Target: Transcriptional regulator, AraC family, from Cyanophyceae, MEQNLSLEELTTIAQMSPHHFSRLFKQSTGLSPHQYVIRCRVERAKQLLLKGEMTIAEVAATVGFYDQSHFAHYFRRLMGVTPKALLK
Starting binder, a nanobody, with both chains numbered sequentially as shown: QVQLVESVGGLVQPGDSLRLSCAASGPGFGSYAIAWFRQVPGKEREFVSHIWPDGFIDYADSVEGRFTISRDSAKRTVYLQMNTLAPEDTAAYYCAAFDGSYFFGLSLSAIESWGQGTLVTVSS

In silico complex, binder last:
Amino acid sequence: MEQNLSLEELTTIAQMSPHHFSRLFKQSTGLSPHQYVIRCRVERAKQLLLKGEMTIAEVAATVGFYDQSHFAHYFRRLMGVTPKALLK
Amino acid sequence: QVQLVESVGGLVQPGDSLRLSCAASGPGFGSYAIAWFRQVPGKEREFVSHIWPDGFIDYADSVEGRFTISRDSAKRTVYLQMNTLAPEDTAAYYCAAFDGSYFFGLSLSAIESWGQGTLVTVSS
Repeated sequence: MEQNLSLEELTTIAQMSPHHFSRLFKQSTGLSPHQYVIRCRVERAKQLLLKGEMTIAEVAATVGFYDQSHFAHYFRRLMGVTPKALLK
Repeated sequence: QVQLVESVGGLVQPGDSLRLSCAASGPGFGSYAIAWFRQVPGKEREFVSHIWPDGFIDYADSVEGRFTISRDSAKRTVYLQMNTLAPEDTAAYYCAAFDGSYFFGLSLSAIESWGQGTLVTVSS
């Protein structure tokens, strides 16, 4: 469901308010659009961290968080550990 | 292109409260996400809080529970209520705008407009 929106869904999205879109998205997926995007970014970040080729700050910028502290906040909430702890 | 003007900050004592406002002019206010950042001289600018058109709000860990962000669409203004201020909150505070419709611009490079910044000093 993550990456494969139909043309009908894209057309519908273009013609509704942010509140209406968020409500329908949550009804369909169980997550708000923000929660879904954040989850996807954290999961991608986990994969990048486990490769061991990037610093935590580089991973945060690459997956699209404002800064490392903002990234670590969501990573801890979703993964149960900080990015630093994951790498131990 | 949206233009942003922050309210005047101030000098306060530890434990005090202060309310900042970010007034927007130009088209498209209703579709913008508004964020607050702060910067201590010599350090990188850091995220404080944001509010999105669909009602999503979040805070940095360092301010959660003490700061509250809100929006008044009739006045085209976003507010940051800062309670229980500490010397660590001393910084230049900036508001910023980016497209908040269906795109999550969580990086600094997605920001389209910045306010001029306003200094908040909490005496030590």

All structures and effects reported here were computed by a structural model, not measured; they are plausible predictions that no experiment has confirmed.

Step 1 tested Leu108Ala in CDR3 of the starting nanobody, and the mutation was predicted to be neutral, so the starting design remained the current lead. Leu108 had made only slight contact with the target's Tyr66, and Ala108 did much the same. Elsewhere, the binder's Asp58 gained a salt bridge with the target's Arg77. The small change in outcome probably reflects how little the leucine side chain had been contributing in this pose.

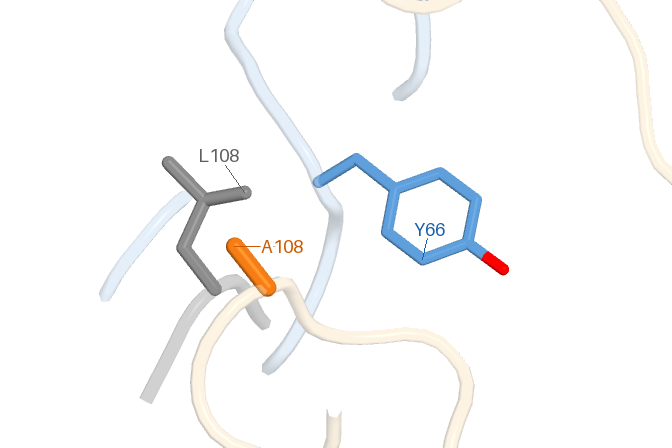
Close-up of Leu108Ala beside the target's Tyr66, with the old side chain in gray, the new one in orange and the target residue in blue. Throughout, dashed lines are the polar contacts of just the one model drawn; some don't hold up in repeat predictions, and the text doesn't count them.

Step 2 combined Phe98Ile + Leu106Ile, both in CDR3. The pair was predicted to be tolerated without benefit, and the current lead stayed as it was. Ile98 packed against the target's Tyr66, which Phe98 had met only lightly. Ile106, in contrast, lost the packing that Leu106 had made on Arg41 and Tyr66, and its backbone hydrogen bond moved from the backbone of Tyr66 to that of Gly64. Phe104 gained a backbone hydrogen bond to His34, and Asp58 a salt bridge with Arg77. Gains and losses may have roughly cancelled, since all the side chains exchanged were nonpolar.

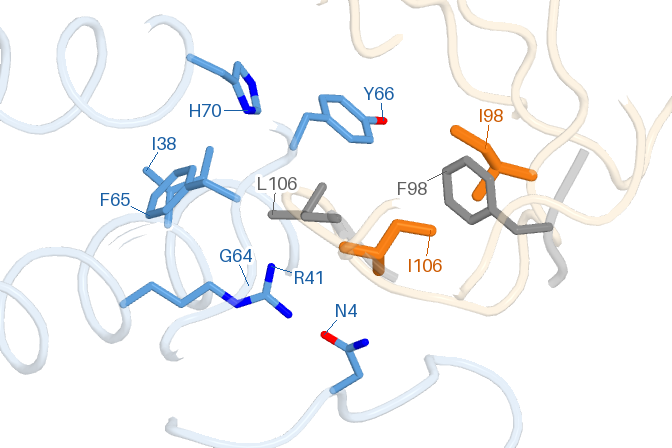
Close-up of Phe98Ile and Leu106Ile, with the target's Asn4, Ile38, Arg41, Gly64, Phe65, Tyr66 and His70.

In step 3, Phe104Leu in CDR3 left the predicted binding essentially unchanged, and the current lead was kept. Phe104 had packed on the target's Val37, while Leu104 packed on Arg41 instead. The backbone hydrogen bond from position 104 to Arg41 survived, and the binder's Phe98 now packed on Tyr66. A likely reason for the tolerance is that leucine, though smaller and not aromatic, is still a sizeable nonpolar side chain.

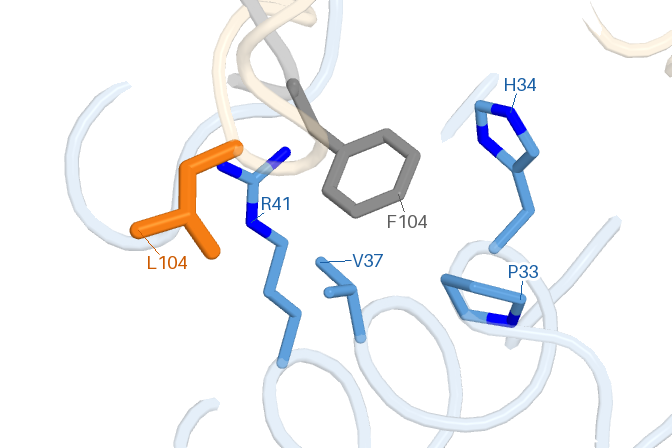
Close-up of Phe104Leu, with the target's Pro33, His34, Val37 and Arg41.

Step 4 introduced Phe98Leu + Ser107Gly in CDR3, and the double mutant came out ahead in the prediction, becoming the current lead. Leu98 packed on the target's Tyr66, where Phe98 had made only slight contact. Ser107 had lightly touched Gly64, Phe65 and Tyr66; Gly107 formed a backbone-to-backbone hydrogen bond with Gly64. Gly105 also gained a backbone hydrogen bond to Arg41, whereas Leu106 lost its packing on Arg41 and its backbone bond with Tyr66. Glycine's lack of a side chain may have helped the loop settle closer to the target, but the two mutations were not separated, so the gain belongs to the pair.

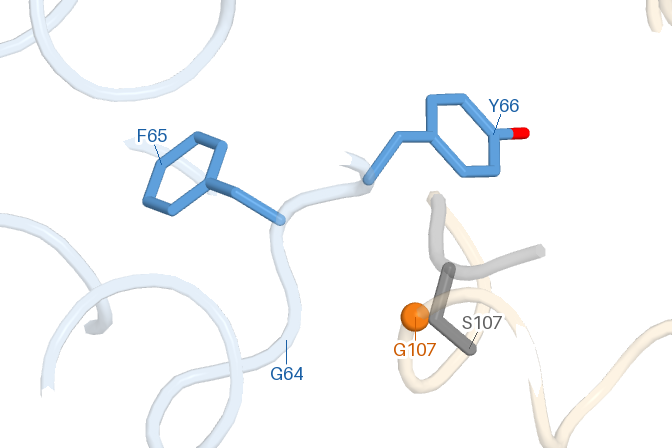
Close-up of Ser107Gly, with the target's Gly64, Phe65 and Tyr66.

Step 5 placed His50Phe in CDR2 of the new lead. It was predicted to be strongly deleterious, and the current lead was retained. His50 had both hydrogen bonded to and packed against the target's Tyr66. With Phe50, the model no longer settled on a reliable binding arrangement, so no replacement contacts can be described. Phenylalanine keeps an aromatic ring but cannot form the side-chain hydrogen bond available to histidine, which is a plausible source of the large loss.

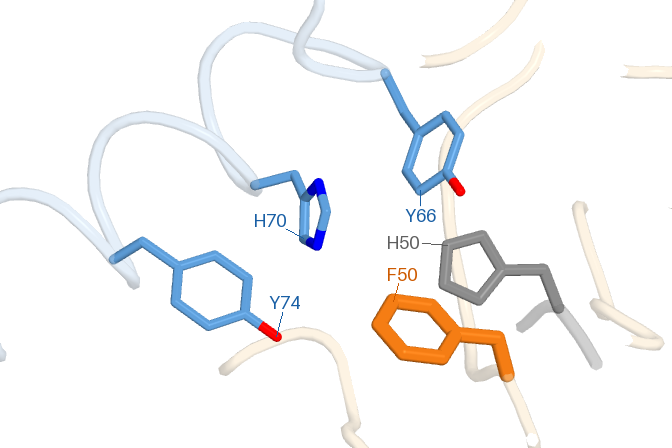
Close-up of His50Phe, with the target's Tyr66, His70 and Tyr74.

Step 6 returned to position 108 with Leu108Tyr, and the modelled interaction got weaker; the current lead did not change. Tyr108 packed on the target's Tyr66, a fuller contact than Leu108 had made. Phe56 also gained packing on Ile38, and Asp58 gained a hydrogen bond to His73 and a salt bridge with Arg77. Against this, His50 lost its packing on Tyr66, while the backbone hydrogen bonds from Asp54 to His19 and from Gly105 to Arg41 disappeared. The larger tyrosine may have crowded its neighbours, costing more than its own contact returned.

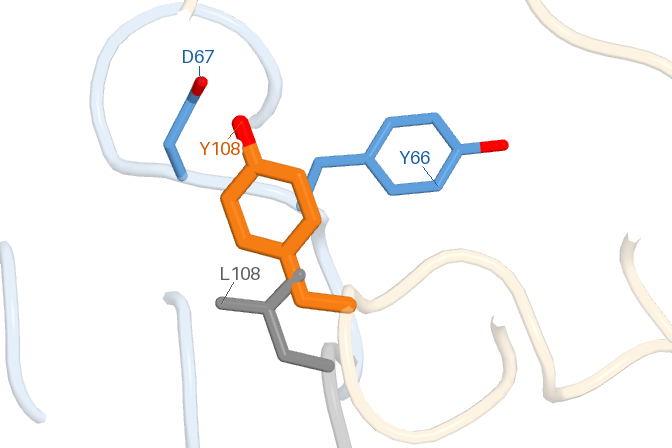
Close-up of Leu108Tyr, with the target's Tyr66 and Asp67.

Asp58Tyr, in CDR2, was the mutation of step 7. Predicted binding was weaker, and the current lead was carried on unaltered. Asp58 had hydrogen bonded to the target's His70 and Tyr74 while packing on Tyr74. Tyr58 packed more broadly, on His70, His73 and Tyr74, but made neither hydrogen bond. The result suggests that a compact, negatively charged side chain suits this polar, histidine-containing patch better than added aromatic surface.

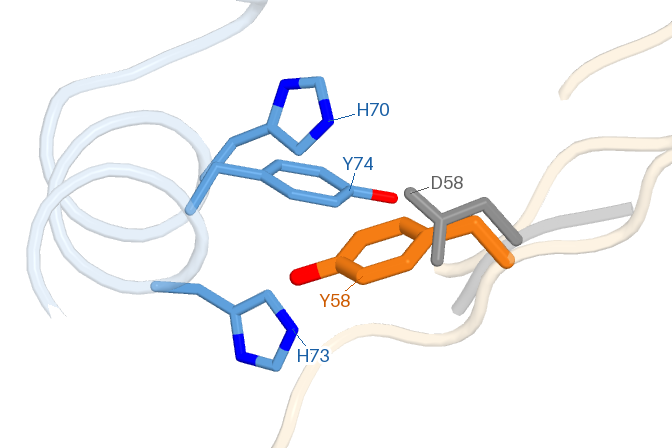
Close-up of Asp58Tyr, with the target's His70, His73 and Tyr74.

Step 8 joined Pro53Ser in CDR2 + Leu106Ile in CDR3, a combination predicted to be damaging, and the current lead stood. Pro53 had lightly touched the target's Pro18 and His19; Ser53 formed a backbone hydrogen bond to His19. Leu106 had made slight contact with Arg41 and Gly64, and Ile106 made equally slight contact with Gly64, Tyr66 and His70. The backbone hydrogen bond from Gly105 to Arg41 was lost, which may have contributed. The step does not show which mutation was responsible.

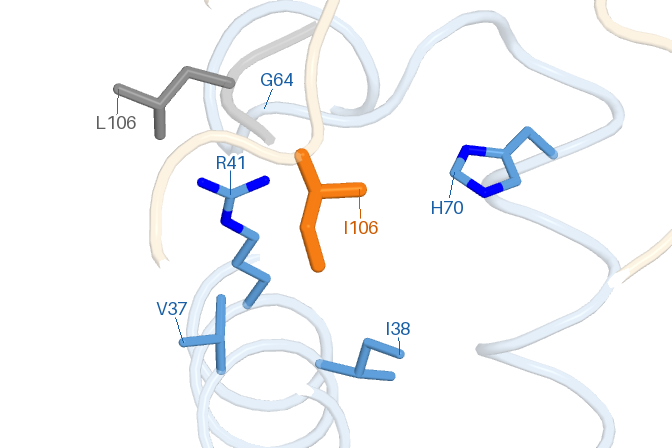
Close-up of Leu106Ile, with the old binder laid onto the new pose and the target's Val37, Ile38, Arg41, Gly64 and His70.

In step 9, Phe103Met in CDR3 was predicted to be neutral, leaving the current lead in place. Phe103 had packed on the target's Leu7, Pro33 and Val37, whereas Met103 made only slight contact with Arg41. The neighbouring Tyr102 gained packing on Leu7. That new contact may have partly compensated for the lost aromatic packing, although the contacts alone do not fully account for so small a change.

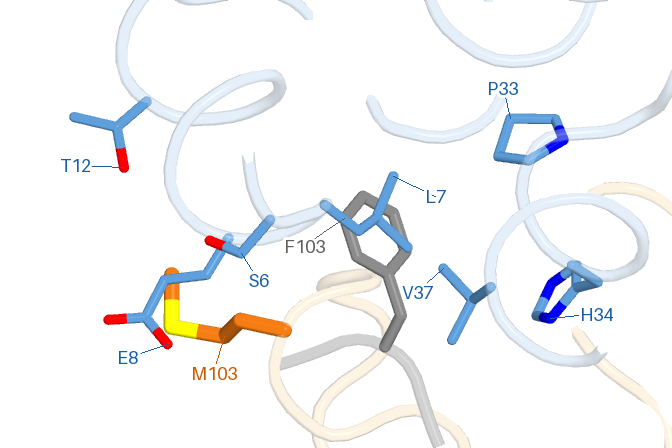
Close-up of Phe103Met, with the target's Ser6, Leu7, Glu8, Thr12, Pro33, His34 and Val37.

Step 10 paired Asp54Leu in CDR2 + Ser101Thr in CDR3. The double mutant came out behind in the prediction, and the current lead was kept. Asp54 had hydrogen bonded to the target's Ser22 and His34, packed on Leu7 and Pro18, and made a backbone hydrogen bond to His19. Ser101 had only lightly touched Ser6, Leu7 and Glu8. No dependable pose emerged for the mutant. Leucine cannot replace aspartate's charge or side-chain hydrogen bonds, a likely part of the problem, but the contribution of Ser101Thr remains unresolved.

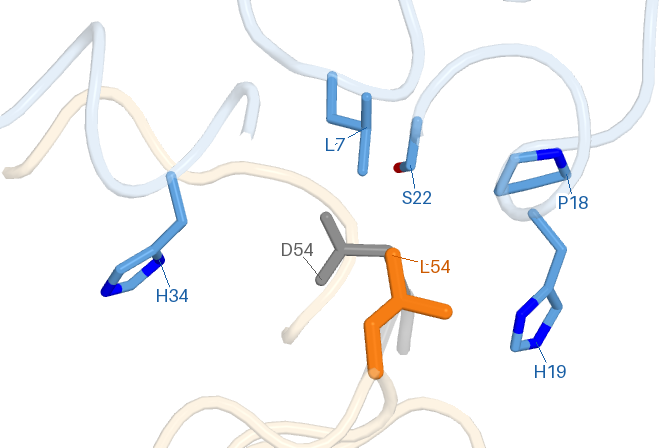
Close-up of Asp54Leu, with the target's Leu7, Pro18, His19, Ser22 and His34.

Step 11 examined Ser31Gln in CDR1, which was predicted to be tolerated with no real change, so the current lead remained. Ser31 had made slight contact with the target's Glu8, and Gln31 made no lasting contact with the target. Both side chains are polar and uncharged, and the position seems to have sat at the margin of the interface.

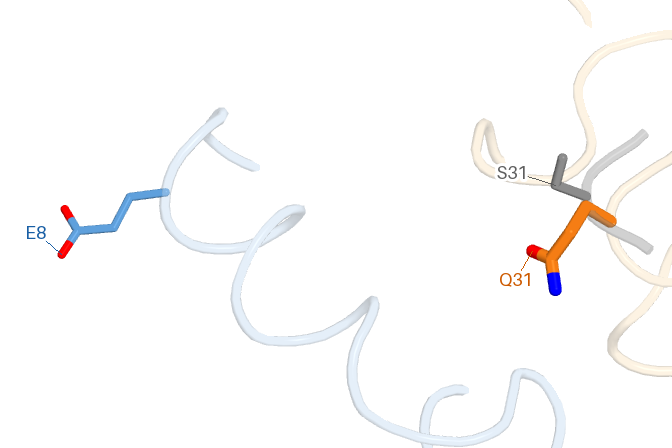
Close-up of Ser31Gln, with the target's Glu8.

Step 12 brought together Ala33Ser in CDR1 + Phe56Tyr in CDR2. The pair was predicted to be advantageous and became the current lead. Position 33 had no lasting target contact before or after the change. Phe56 had packed on the target's His34, and Tyr56 did the same, while Asp54 gained packing on His34. Tyrosine retains the aromatic ring and adds a polar hydroxyl, which may suit this mixed surface. Even so, the listed contacts barely explain the improvement, and the two mutations cannot be credited separately.

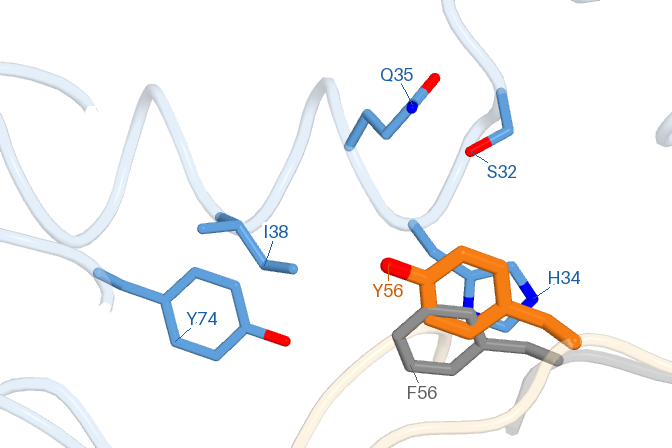
Close-up of Phe56Tyr, with the target's Ser32, His34, Gln35, Ile38 and Tyr74.

With Leu106Phe in CDR3, step 13 gave stronger predicted binding, and the mutation was carried into the current lead. Leu106 had only grazed the target's Arg41 and Gly64. Phe106 packed on Ile38, Arg41, Phe65, Tyr66 and His70, and its backbone hydrogen bonded to Arg41. Tyr56 gained packing on Ser32 and Gln35, and Tyr102 on Asn4, although Asp54 lost packing on Pro18 and Phe103 lost packing on Phe21 and Pro33. The larger aromatic side chain probably filled this partly aromatic pocket more completely than leucine had.

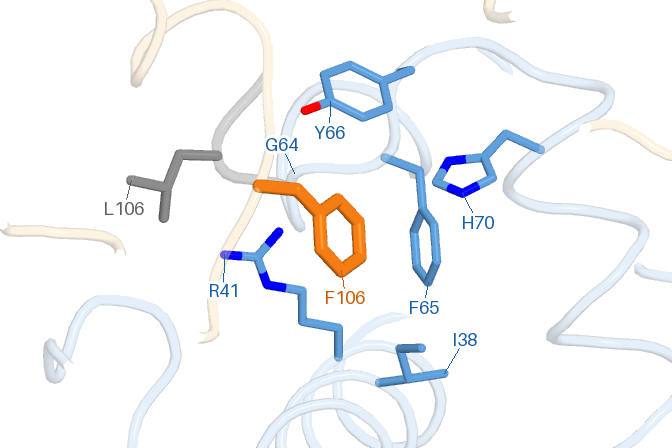
Close-up of Leu106Phe, with the old binder laid onto the new pose and the target's Ile38, Arg41, Gly64, Phe65, Tyr66 and His70.

Step 14 changed Glu112Ser, near the end of CDR3, with a neutral predicted effect; the current lead was not replaced. Neither Glu112 nor Ser112 made a lasting contact with the target. Tyr56 lost its packing on Ser32, but this did not noticeably alter the outcome. Removing the negative charge probably mattered little because the side chain lay away from the interface.

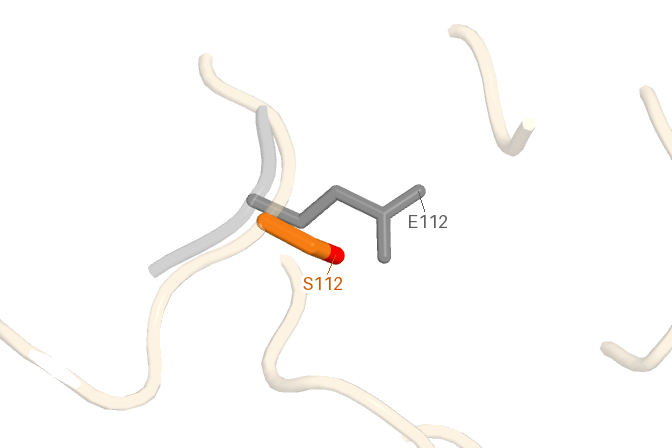
Close-up of Glu112Ser, with no target residue near enough to be drawn.

Step 15 combined Trp52Asn in CDR2 + Leu108Ala in CDR3, and the modelled interaction became weaker, so the current lead was retained. Trp52 had packed on the target's His34; Asn52 hydrogen bonded to it instead. Leu108 had packed on Tyr66, whereas Ala108 only lightly touched Phe65 and Tyr66. Pro53 and Asp54 gained packing on Pro18, and Leu98 on Tyr66, but Asp54 lost its packing on His19 and its hydrogen bond to His34, and Tyr102 lost its packing on Asn4. Less nonpolar surface at both mutated positions may explain the decline, without dividing it between them.

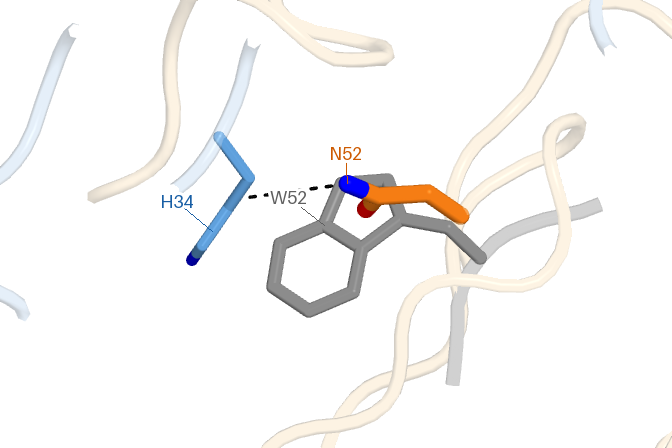
Close-up of Trp52Asn from the double mutant, with the target's His34.

Step 16 tested Trp52Asn alone. It too was predicted to be deleterious, and the current lead was unchanged. Asn52 again exchanged packing on the target's His34 for a hydrogen bond, and the whole pose shifted. Pro53, Asp54 and Tyr102 gained packing on Pro18, while Asp54 lost its packing on His19 and its hydrogen bond to His34, and Tyr56 lost contact with Ser32. This single mutation was therefore enough to weaken the prediction. Asparagine's small polar side chain probably could not replace tryptophan's broad aromatic surface.

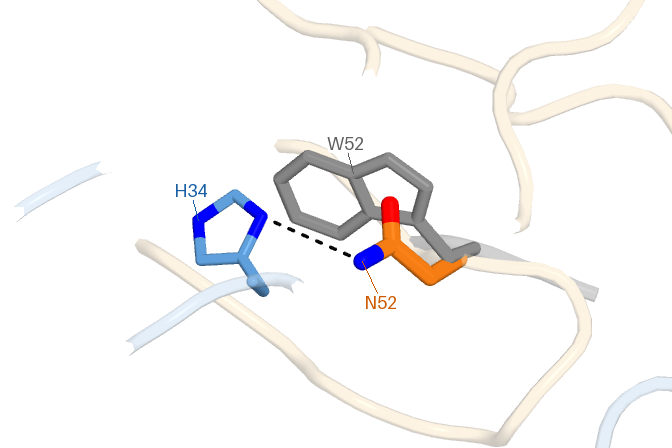
Close-up of Trp52Asn as a single mutation, with the target's His34.

In step 17, Ser101Asn + Phe104Ser, both in CDR3, fell behind the current lead in the prediction and were not adopted. Ser101 had shared a backbone-to-backbone hydrogen bond with the target's Ser6, which Asn101 did not keep. Phe104 had packed on Leu7, Leu10, Phe21, Pro33 and His34; Ser104 only brushed Arg41. The pose shifted, and Tyr56 and Tyr102 lost their packing on Ser32, Gln35 and Asn4, despite new contacts by Pro53 and Asp54 with Pro18 and by Leu98 with Tyr66. Putting a small polar residue in a largely nonpolar pocket is a plausible cause, though the effects of the two mutations were not isolated.

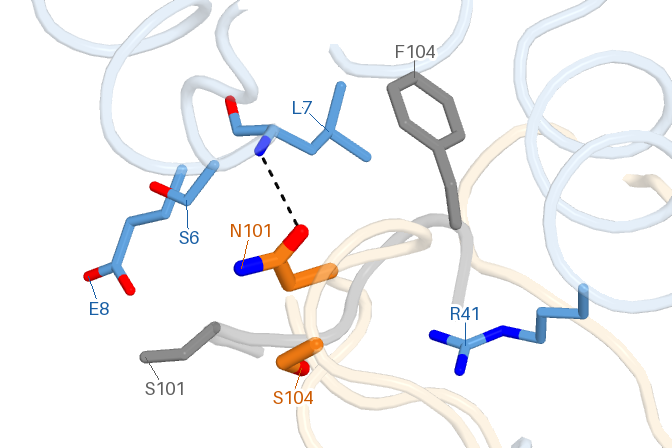
Close-up of Ser101Asn and Phe104Ser, with the old binder laid onto the new pose and the target's Ser6, Leu7, Glu8 and Arg41.

Step 18 applied Leu98Asn + Phe106Leu in CDR3, a pair predicted to be severely damaging; the current lead was kept. Leu98 had lightly touched the target's Tyr66, and Asn98 made no lasting contact. Phe106 lost its packing on Ile38, Arg41, Phe65, Tyr66 and His70 and its backbone hydrogen bond to Arg41, leaving Leu106 with only slight contact to Gly64. The pose shifted, and Asp54 and Tyr56 also lost contacts. Losing the aromatic side chain at 106 probably accounted for part of the damage, but the share due to Leu98Asn is unknown.

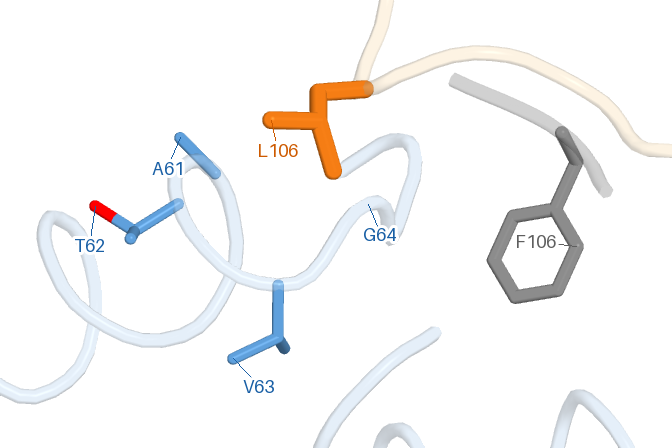
Close-up of Phe106Leu, with the old binder laid onto the new pose and the target's Ala61, Thr62, Val63 and Gly64.

Step 19 made Phe104Trp in CDR3, and the prediction was effectively level with the current lead, which was retained. Trp104 kept the packing on the target's Phe21, Pro33 and His34 but not that on Leu7 and Leu10, and Tyr56 lost its packing on Ser32. The pocket seems to have accepted either large aromatic side chain, with no evident reward for the bigger one.

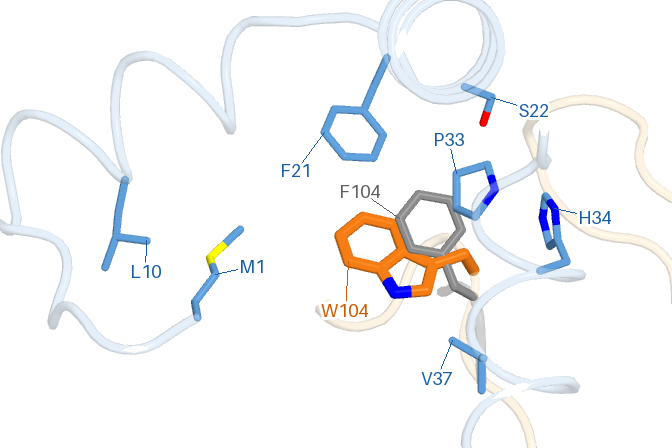
Close-up of Phe104Trp, with the target's Met1, Leu10, Phe21, Ser22, Pro33, His34 and Val37.

The best design overall was the lead formed at step 13, carrying Ala33Ser, Phe56Tyr, Phe98Leu, Leu106Phe and Ser107Gly. Its predicted binding was far stronger than that of the starting nanobody, with moderate confidence in the modelled interface.
Final binder: QVQLVESVGGLVQPGDSLRLSCAASGPGFGSYSIAWFRQVPGKEREFVSHIWPDGYIDYADSVEGRFTISRDSAKRTVYLQMNTLAPEDTAAYYCAALDGSYFFGFGLSAIESWGQGTLVTVSS

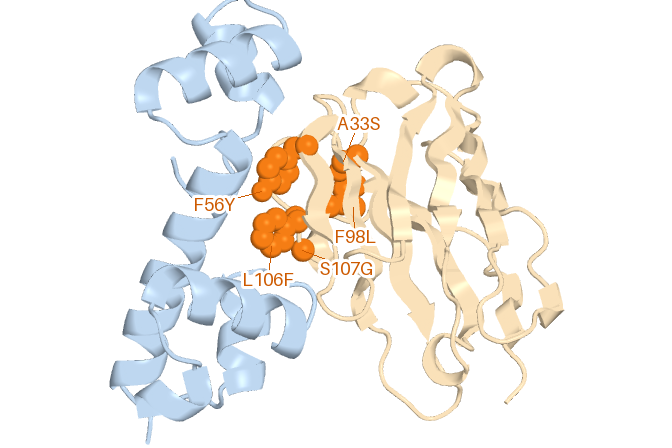
The whole final complex, with the target in pale blue, the binder in pale orange and the side chains that differ from the start shown as orange spheres.

For this target, the predictions favored a binder that combined aromatic packing from CDR3 with polar contacts from CDR2. Position 106 gave the clearest lesson: phenylalanine was favored over leucine beside Ile38, Arg41, Phe65, Tyr66 and His70. Position 104 called for a large nonpolar side chain; leucine was tolerated in the starting design and tryptophan in the later lead, while serine appeared only in a weakened pair. Position 103 was more permissive, accepting methionine.

In CDR2, the predictions favored keeping His50 for Tyr66, Asp58 for His70 and Tyr74, and Trp52 for His34. Aromatic bulk did not make up for lost polar contacts at 50 or 58, nor did a hydrogen bond make up for lost aromatic packing at 52. Asp54 is also best kept for its hydrogen bonds to Ser22 and His34, although its replacement was tested only alongside another mutation. Tyr56, Leu98 and Gly107 belonged to favorable pairs, so their separate value remains uncertain. Leucine is the prudent choice at 108: alanine was tolerated in the starting design, but tyrosine was unfavorable in a later one. Positions 31 and 112 carried little of the interface and tolerated the polar changes tried there.